# Fitting a nanobody to a helical surface of a DUF1318 protein

A binder at this site faces a mixed chemical problem: hydrocarbon side chains favor burial, while the amides, charges and backbone groups beside them need polar partners or water. The target is a DUF1318 domain-containing protein from *Dissulfuribacter thermophilus*, possibly a single domain of it. All structures and binding effects described here are computed estimates that no experiment has tested.

Target sequence: MFFVGMNYSAFAVDPIKEAKARMLKRIPAILELKQKGIVGENNRGFLELIRQDKRAKKLVDDENRDRRIIYAFISKQQGVSIDVVERLRAKQIRHKARPGEWLQDQTGRWYKKR

Starting nanobody: QVQLVESGGGLVQPGGSLRLSCAASGFTFSDYGMYWVRQAPGKGPEWLSHMSLGGTNTKYTDSVKGRFTISRDNAKNTLYLQMNSLKPDDTAVYYCVAVDVFDEEIKYWGQGTQVTVSS

The predicted pose of the binder on its target:
Amino acid sequence: MFFVGMNYSAFAVDPIKEAKARMLKRIPAILELKQKGIVGENNRGFLELIRQDKRAKKLVDDENRDRRIIYAFISKQQGVSIDVVERLRAKQIRHKARPGEWLQDQTGRWYKKR
Amino acid sequence: QVQLVESGGGLVQPGGSLRLSCAASGFTFSDYGMYWVRQAPGKGPEWLSHMSLGGTNTKYTDSVKGRFTISRDNAKNTLYLQMNSLKPDDTAVYYCVAVDVFDEEIKYWGQGTQVTVSS
Repeated sequence: MFFVGMNYSAFAVDPIKEAKARMLKRIPAILELKQKGIVGENNRGFLELIRQDKRAKKLVDDENRDRRIIYAFISKQQGVSIDVVERLRAKQIRHKARPGEWLQDQTGRWYKKR
Repeated sequence: QVQLVESGGGLVQPGGSLRLSCAASGFTFSDYGMYWVRQAPGKGPEWLSHMSLGGTNTKYTDSVKGRFTISRDNAKNTLYLQMNSLKPDDTAVYYCVAVDVFDEEIKYWGQGTQVTVSS
């Protein structure tokens, strides 16, 4: 629980709530695309296409727009650069990913999680 | 396993000082928002102080501002609460809490340490 006396959160929460709601609705589609090897998770906490796919590109762009909104909010809230937030999220995503999903290592190389 | 262990509580006279410690294990300490929370008998929890992800920002509730200081030692994976000018109203169990900044419903609590301020 964060301190309520920091009112900047009230104005940021509405765009954050909307972004989270859109992201929640995309989860089944993202999981399907990951299973098919069409998308993967890069080392900055964003989706990337592994194979070209026009429908997947739209979904990737929309998801990344919403993720960027969330990362910017956390960056301001925590007083750290957005880079720190992005790399922390990428670390969490790599930890939670299912075997066979595409991930990107620290050097930028793509691999399938074992 | 995420574990948080508080220590440094005890009995102290009004006007006295205590320093609480929270030793963290099973996670990278700086990856979480860290809080001190207290609960007095018969009252709900009071979230006293917050140290942001990475430790660059600190916040305090009005009841402790100016008297309590949150700090950390990343090398020891330990959070501290320096408590000065203690009052009987500060009597409570004090907890260290780690909160996931991407999902605030995910919280890890220590077992708490008792602070009693009495003559």

Numbering runs sequentially along each chain, without an antibody scheme. The site comprises a helical stretch including target Y71, I74 and Q78, a turn at G79 and V80, and another including V85, L88, R89, K91 and Q92. Each mutant is compared with the parent sequence, the best design up to that point.

## The loops around target Q78

The mutant Y35L/L53D/D100E/V101M ranks far lower than the starting design. No reliable pose emerges, so its contacts are unknown. In the parent sequence, binder Y35 rests on target F2, L53 on Q78 and L88, and V101 on I74 and Q78, while D100 hydrogen-bonds to Q92. A charge beside L88 could be costly, but the edits cannot be judged separately.

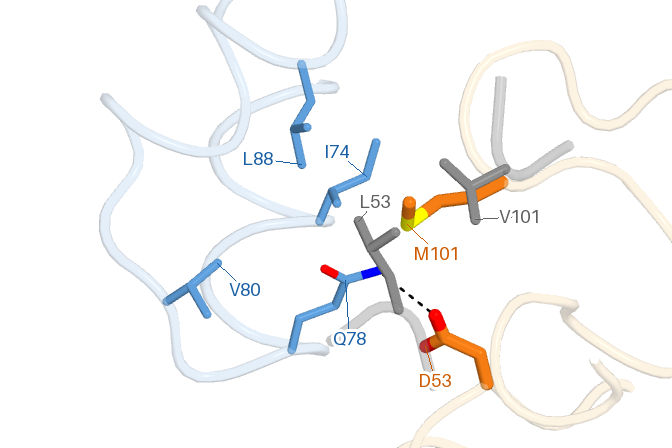
Binder edits V101M and L53D near target I74, Q78, V80 and L88, with old side chains gray, new ones orange and target residues blue. The close-ups each come from a single predicted structure, whose polar contacts are dashed; the description keeps to bonds found in a majority of the models.

N57Y, in CDR2, is predicted to be tolerated, with about the same rank. The asparagine hydrogen-bonds to the backbone of target Q78, whereas tyrosine finds no stable contact. Binder L53 also leaves target L88, but G54 gains a backbone hydrogen bond to Q78 that may compensate. The parent sequence stays.

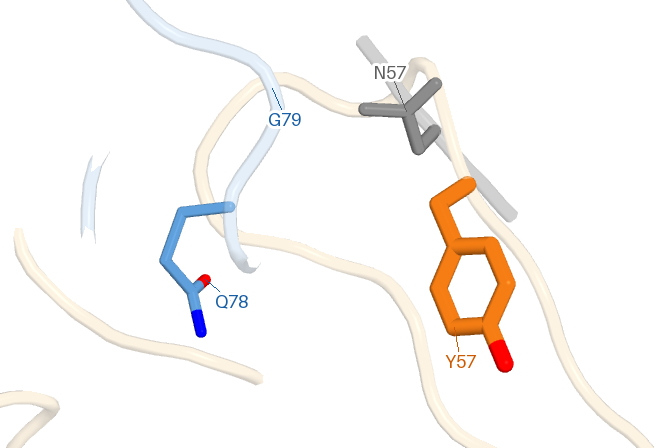
Binder edit N57Y beside target Q78 and G79.

G33S, in CDR1, ranks higher and becomes the parent sequence. Both glycine and serine only graze target Q78, so direct contacts do not explain the gain. The pose shifts, and serine may act indirectly by restricting a flexible backbone.

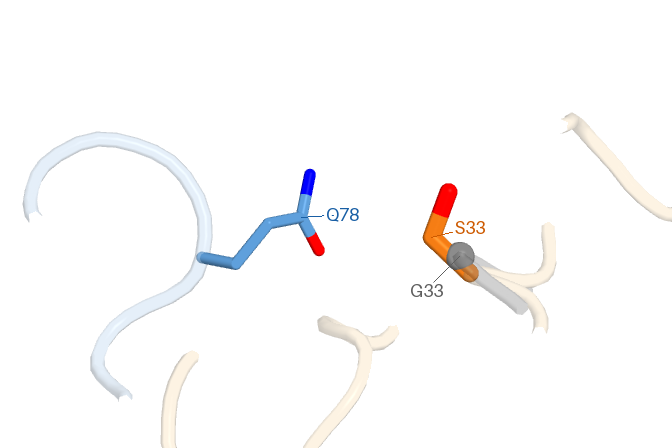
Binder edit G33S near target Q78.

With G54N the rank is essentially unchanged. Glycine at this CDR2 position only brushes target Q78 and V80, while asparagine settles against V80 in a shifted pose. The added contact brings no predicted benefit, and glycine is retained.

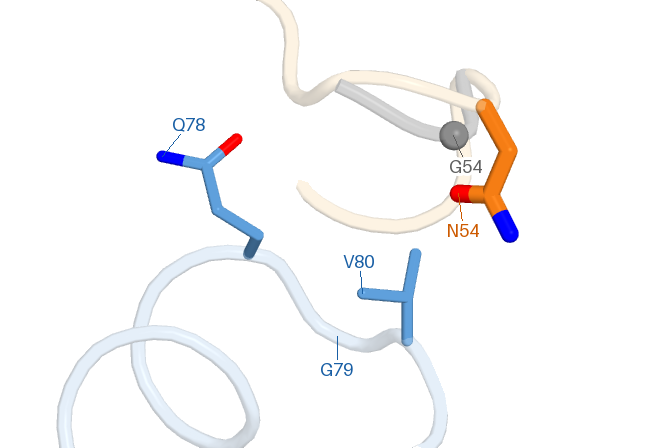
Binder edit G54N with target Q78, G79 and V80.

## The face between the helices and its rim

F102D is predicted to be severely damaging. In CDR3, the phenylalanine lies against target Y71, I74, V85, L88, R89 and Q92, and the mutant cannot be placed with confidence. Aspartate probably fails because it replaces a broad nonpolar ring with a small charged group that is expensive to bury.

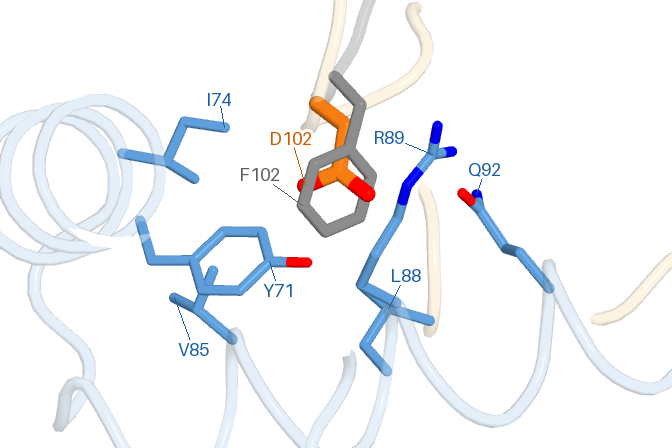
Binder edit F102D, laid onto the earlier pose, among target Y71, I74, V85, L88, R89 and Q92.

The S52F mutant also ranks far lower. Serine in CDR2 touches target Q78 and hydrogen-bonds to its backbone. Phenylalanine reaches I74, Q78, V80 and L88, but the pose moves: binder L53 loses its hydrogen bond to Q78, and D31 gives up L88 and a salt bridge with K91. New contacts from D31 to target Q92 and H95, and from H50 to Q78, apparently cannot repay the disruption caused by the bulky ring.

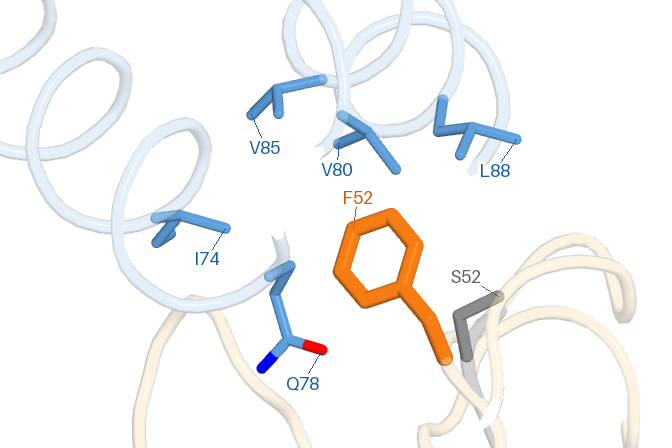
Binder edit S52F, with the old binder laid onto the new pose, near target I74, Q78, V80, V85 and L88.

A large drop in rank follows D31V/S33G/D100F/F102V, and modeling yields no dependable complex. The edits remove the acidic partners of target K91 and Q92, undo the serine at binder position 33 and shrink the ring between the helices. Any of these could contribute.

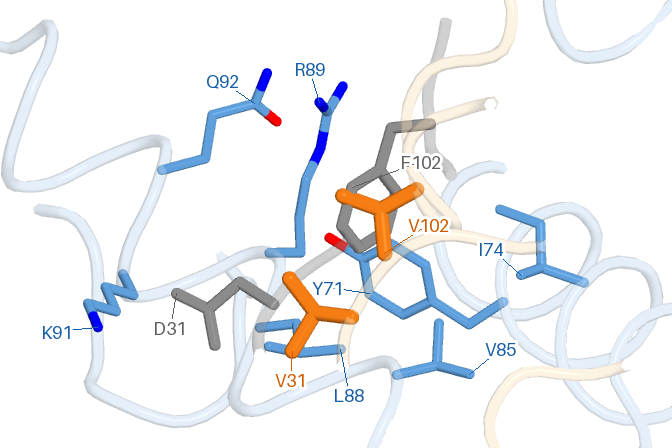
Binder edits F102V and D31V with target Y71, I74, V85, L88, R89, K91 and Q92.

On its own, D31M is predicted to be damaging. Methionine preserves this CDR1 position's contact with target L88 but cannot form the salt bridge with K91, and binder F102 loses contact with Q92. Nonpolar contact seems an incomplete substitute for the charge pair.

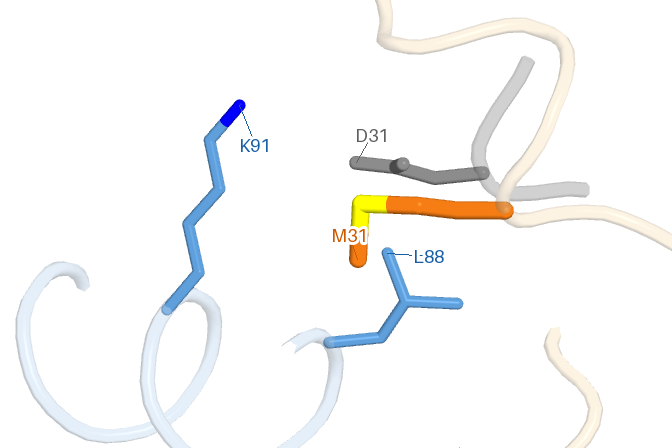
Binder edit D31M beside target L88 and K91.

D31G/G54S/T56V/N57D ranks lower as well. Binder G31 has no salt bridge and scarcely reaches target L88. In CDR2, S54 meets target G79, V56 loses threonine's faint contact with G79, and D57 remains marginal. The pose shifts, bringing binder T28 against K91 and taking F102 off Q92. The lost charge pair is a plausible cause, though it is not isolated here.

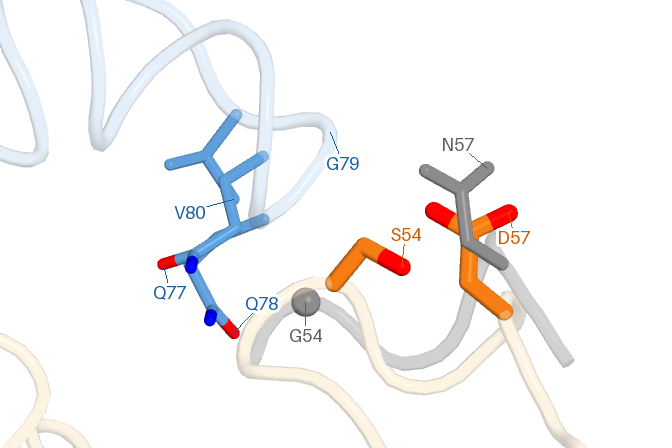
Binder edits G54S and N57D near target Q77, Q78, G79 and V80.

The combination D31N/T56S/D100R/F102L is predicted to be highly damaging and gives no trustworthy pose. It neutralizes the partner of target K91, reverses the charge beside Q92, trims a peripheral threonine and replaces the aromatic ring with leucine. Their individual costs remain unknown.

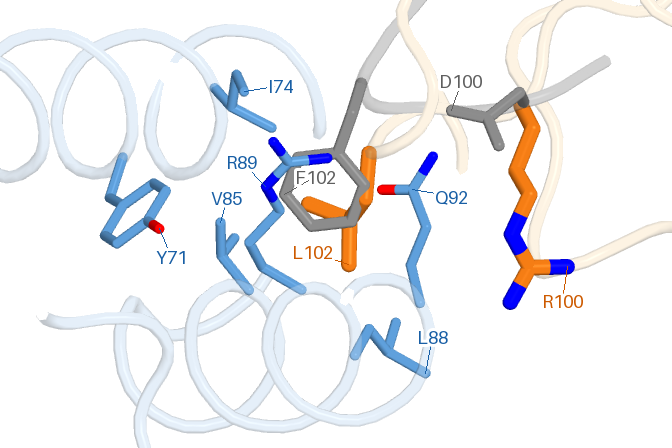
Binder edits F102L and D100R with target Y71, I74, V85, L88, R89 and Q92.

F102Y ranks far below the parent sequence. Tyrosine still lies against target Y71, I74, V85 and R89 and adds hydrogen bonds to the backbone of V85 and R89, but it loses L88 and Q92. Accommodating the hydroxyl likely displaces the ring, a reminder that new hydrogen bonds need not improve a fit.

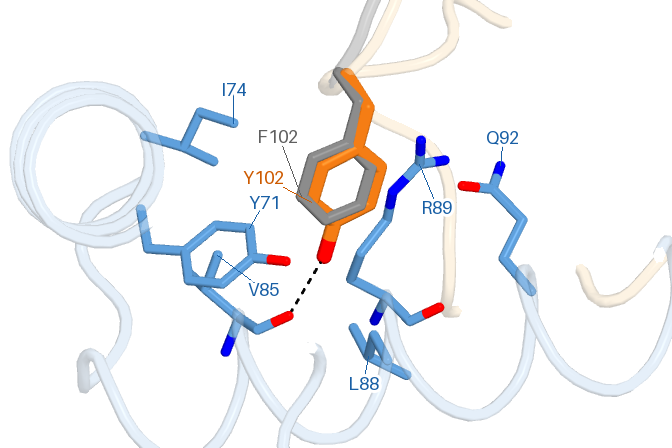
Binder edit F102Y among target Y71, I74, V85, L88, R89 and Q92.

For D31S, the prediction is severe damage. Serine forms no salt bridge with target K91 and hardly reaches L88, and binder F102 loses Q92 as the pose shifts. Methionine's retained contact with L88 may explain its smaller penalty, although the contacts do not show why the glycine-containing mutant also suffers less.

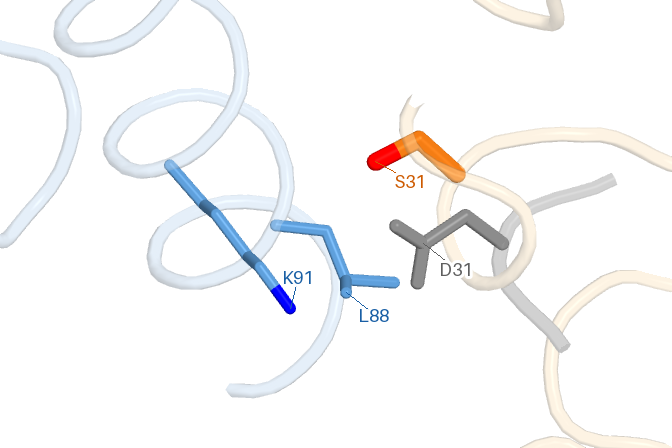
Binder edit D31S beside target L88 and K91.

## Side chains and backbone around Q78 and L88

T28S/S52G/V101I/E105A is predicted to be advantageous and becomes the new parent sequence. Isoleucine keeps valine's contacts with target I74 and Q78 and extends to L88. Binder G52 gives up serine's hydrogen bond and only grazes Q78, while neighboring L53 gains a backbone-to-backbone bond with it. Binder position 28 still just brushes K91, position 105 makes no lasting contact before or after, and F102 loses Q92. Fuller nonpolar packing and a closer backbone approach are both plausible, but no edit can be credited alone.

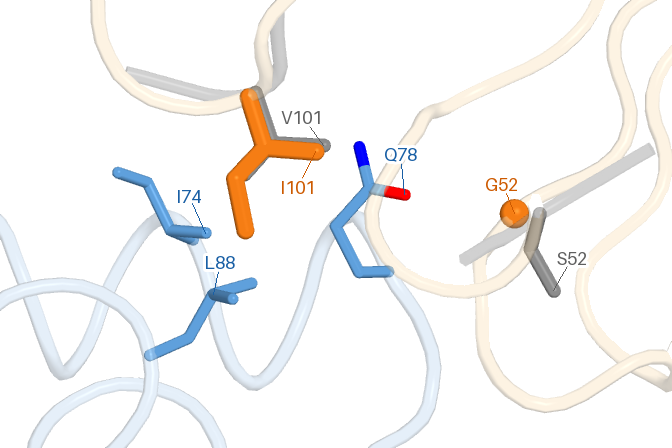
Binder edits V101I and S52G near target I74, Q78 and L88.

S33D ranks much lower. Aspartate turns serine's faint contact with target Q78 into a hydrogen bond, and in the shifted pose binder S28 bonds to K91 and N57 to the Q78 backbone. However, L53 and G54 lose their backbone-to-backbone bonds with Q78, and L53 no longer packs against it. The larger, charged side chain appears to unseat CDR2.

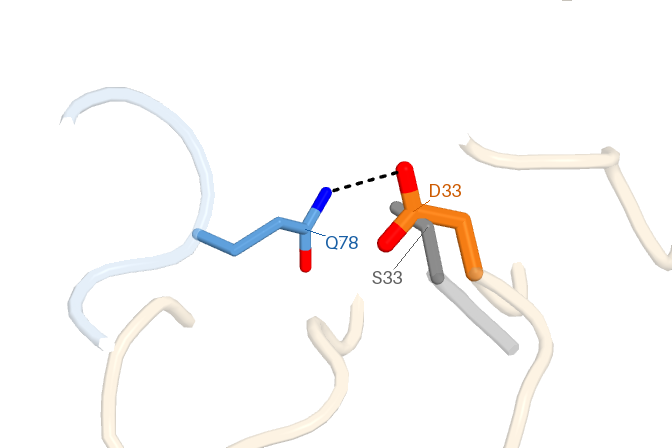
Binder edit S33D beside target Q78.

F102W is predicted to be strongly damaging. Tryptophan keeps all of phenylalanine's partners and adds target Q92, yet binder D31 leaves L88 and D100 loses its hydrogen bond to Q92. The larger ring probably gains surface at the expense of its neighbors.

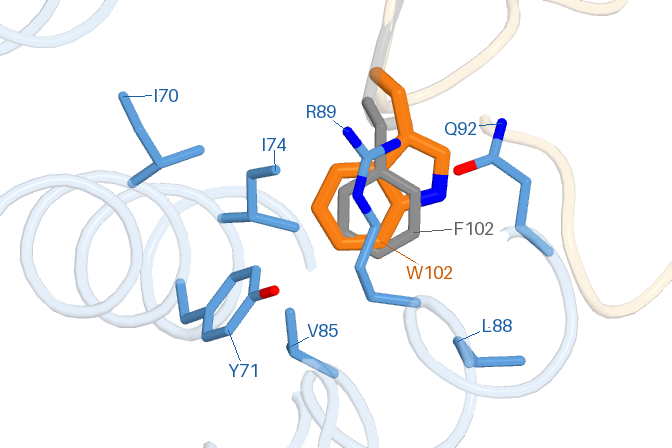
Binder edit F102W among target I70, Y71, I74, V85, L88, R89 and Q92.

G54L ranks lower than the parent sequence. Leucine reaches target V80, but binder positions 53 and 54 lose their backbone-to-backbone bonds with Q78, and N57 loses its bond to the K76 backbone. Binder T56 gains contacts with Q78 and G79, and E104 with Q77. Since asparagine is tolerated in an earlier parent sequence, the cost may be specific to leucine or to the present loop arrangement.

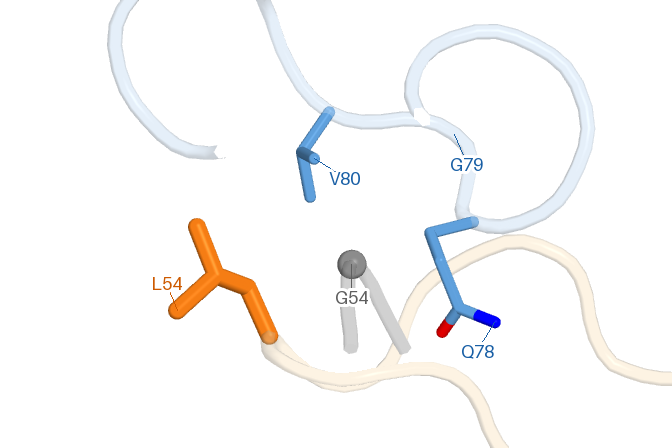
Binder edit G54L with target Q78, G79 and V80.

## What the target asks of a binder

The best design carries T28S/G33S/S52G/V101I/E105A and ranks far higher than the start. Its interface is predicted with moderate confidence.

Final nanobody: QVQLVESGGGLVQPGGSLRLSCAASGFSFSDYSMYWVRQAPGKGPEWLSHMGLGGTNTKYTDSVKGRFTISRDNAKNTLYLQMNSLKPDDTAVYYCVAVDIFDEAIKYWGQGTQVTVSS

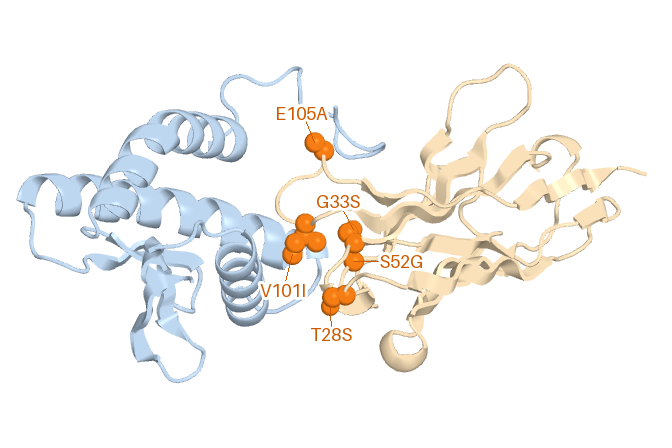
The whole final complex, with the target pale blue, the binder pale orange and side chains that differ from the start as orange spheres.

The predictions favor phenylalanine at binder position 102, against target Y71, I74, V85, L88 and R89, with a branched nonpolar neighbor, I101, covering I74, Q78 and L88. At the rim they favor aspartate at 31, which touches L88 and pairs with K91. Binder D100 hydrogen-bonds to Q92, though it is never edited alone.

Around target Q78, the favored arrangement has small residues at binder positions 33, 52 and 54, with serine preferred at 33. These appear to leave room for L53 and G54 to bond to the Q78 backbone. Binder N57 reaches the backbone of K76 and Q77, but an earlier design tolerates its replacement.

The models argue against a charge, a hydroxyl or a larger ring at 102, loss of the acid at 31, aspartate at 33, phenylalanine at 52 and leucine at 54. Added contacts are a poor trade in these predictions when they displace the ring, the salt bridge or the backbone pairing.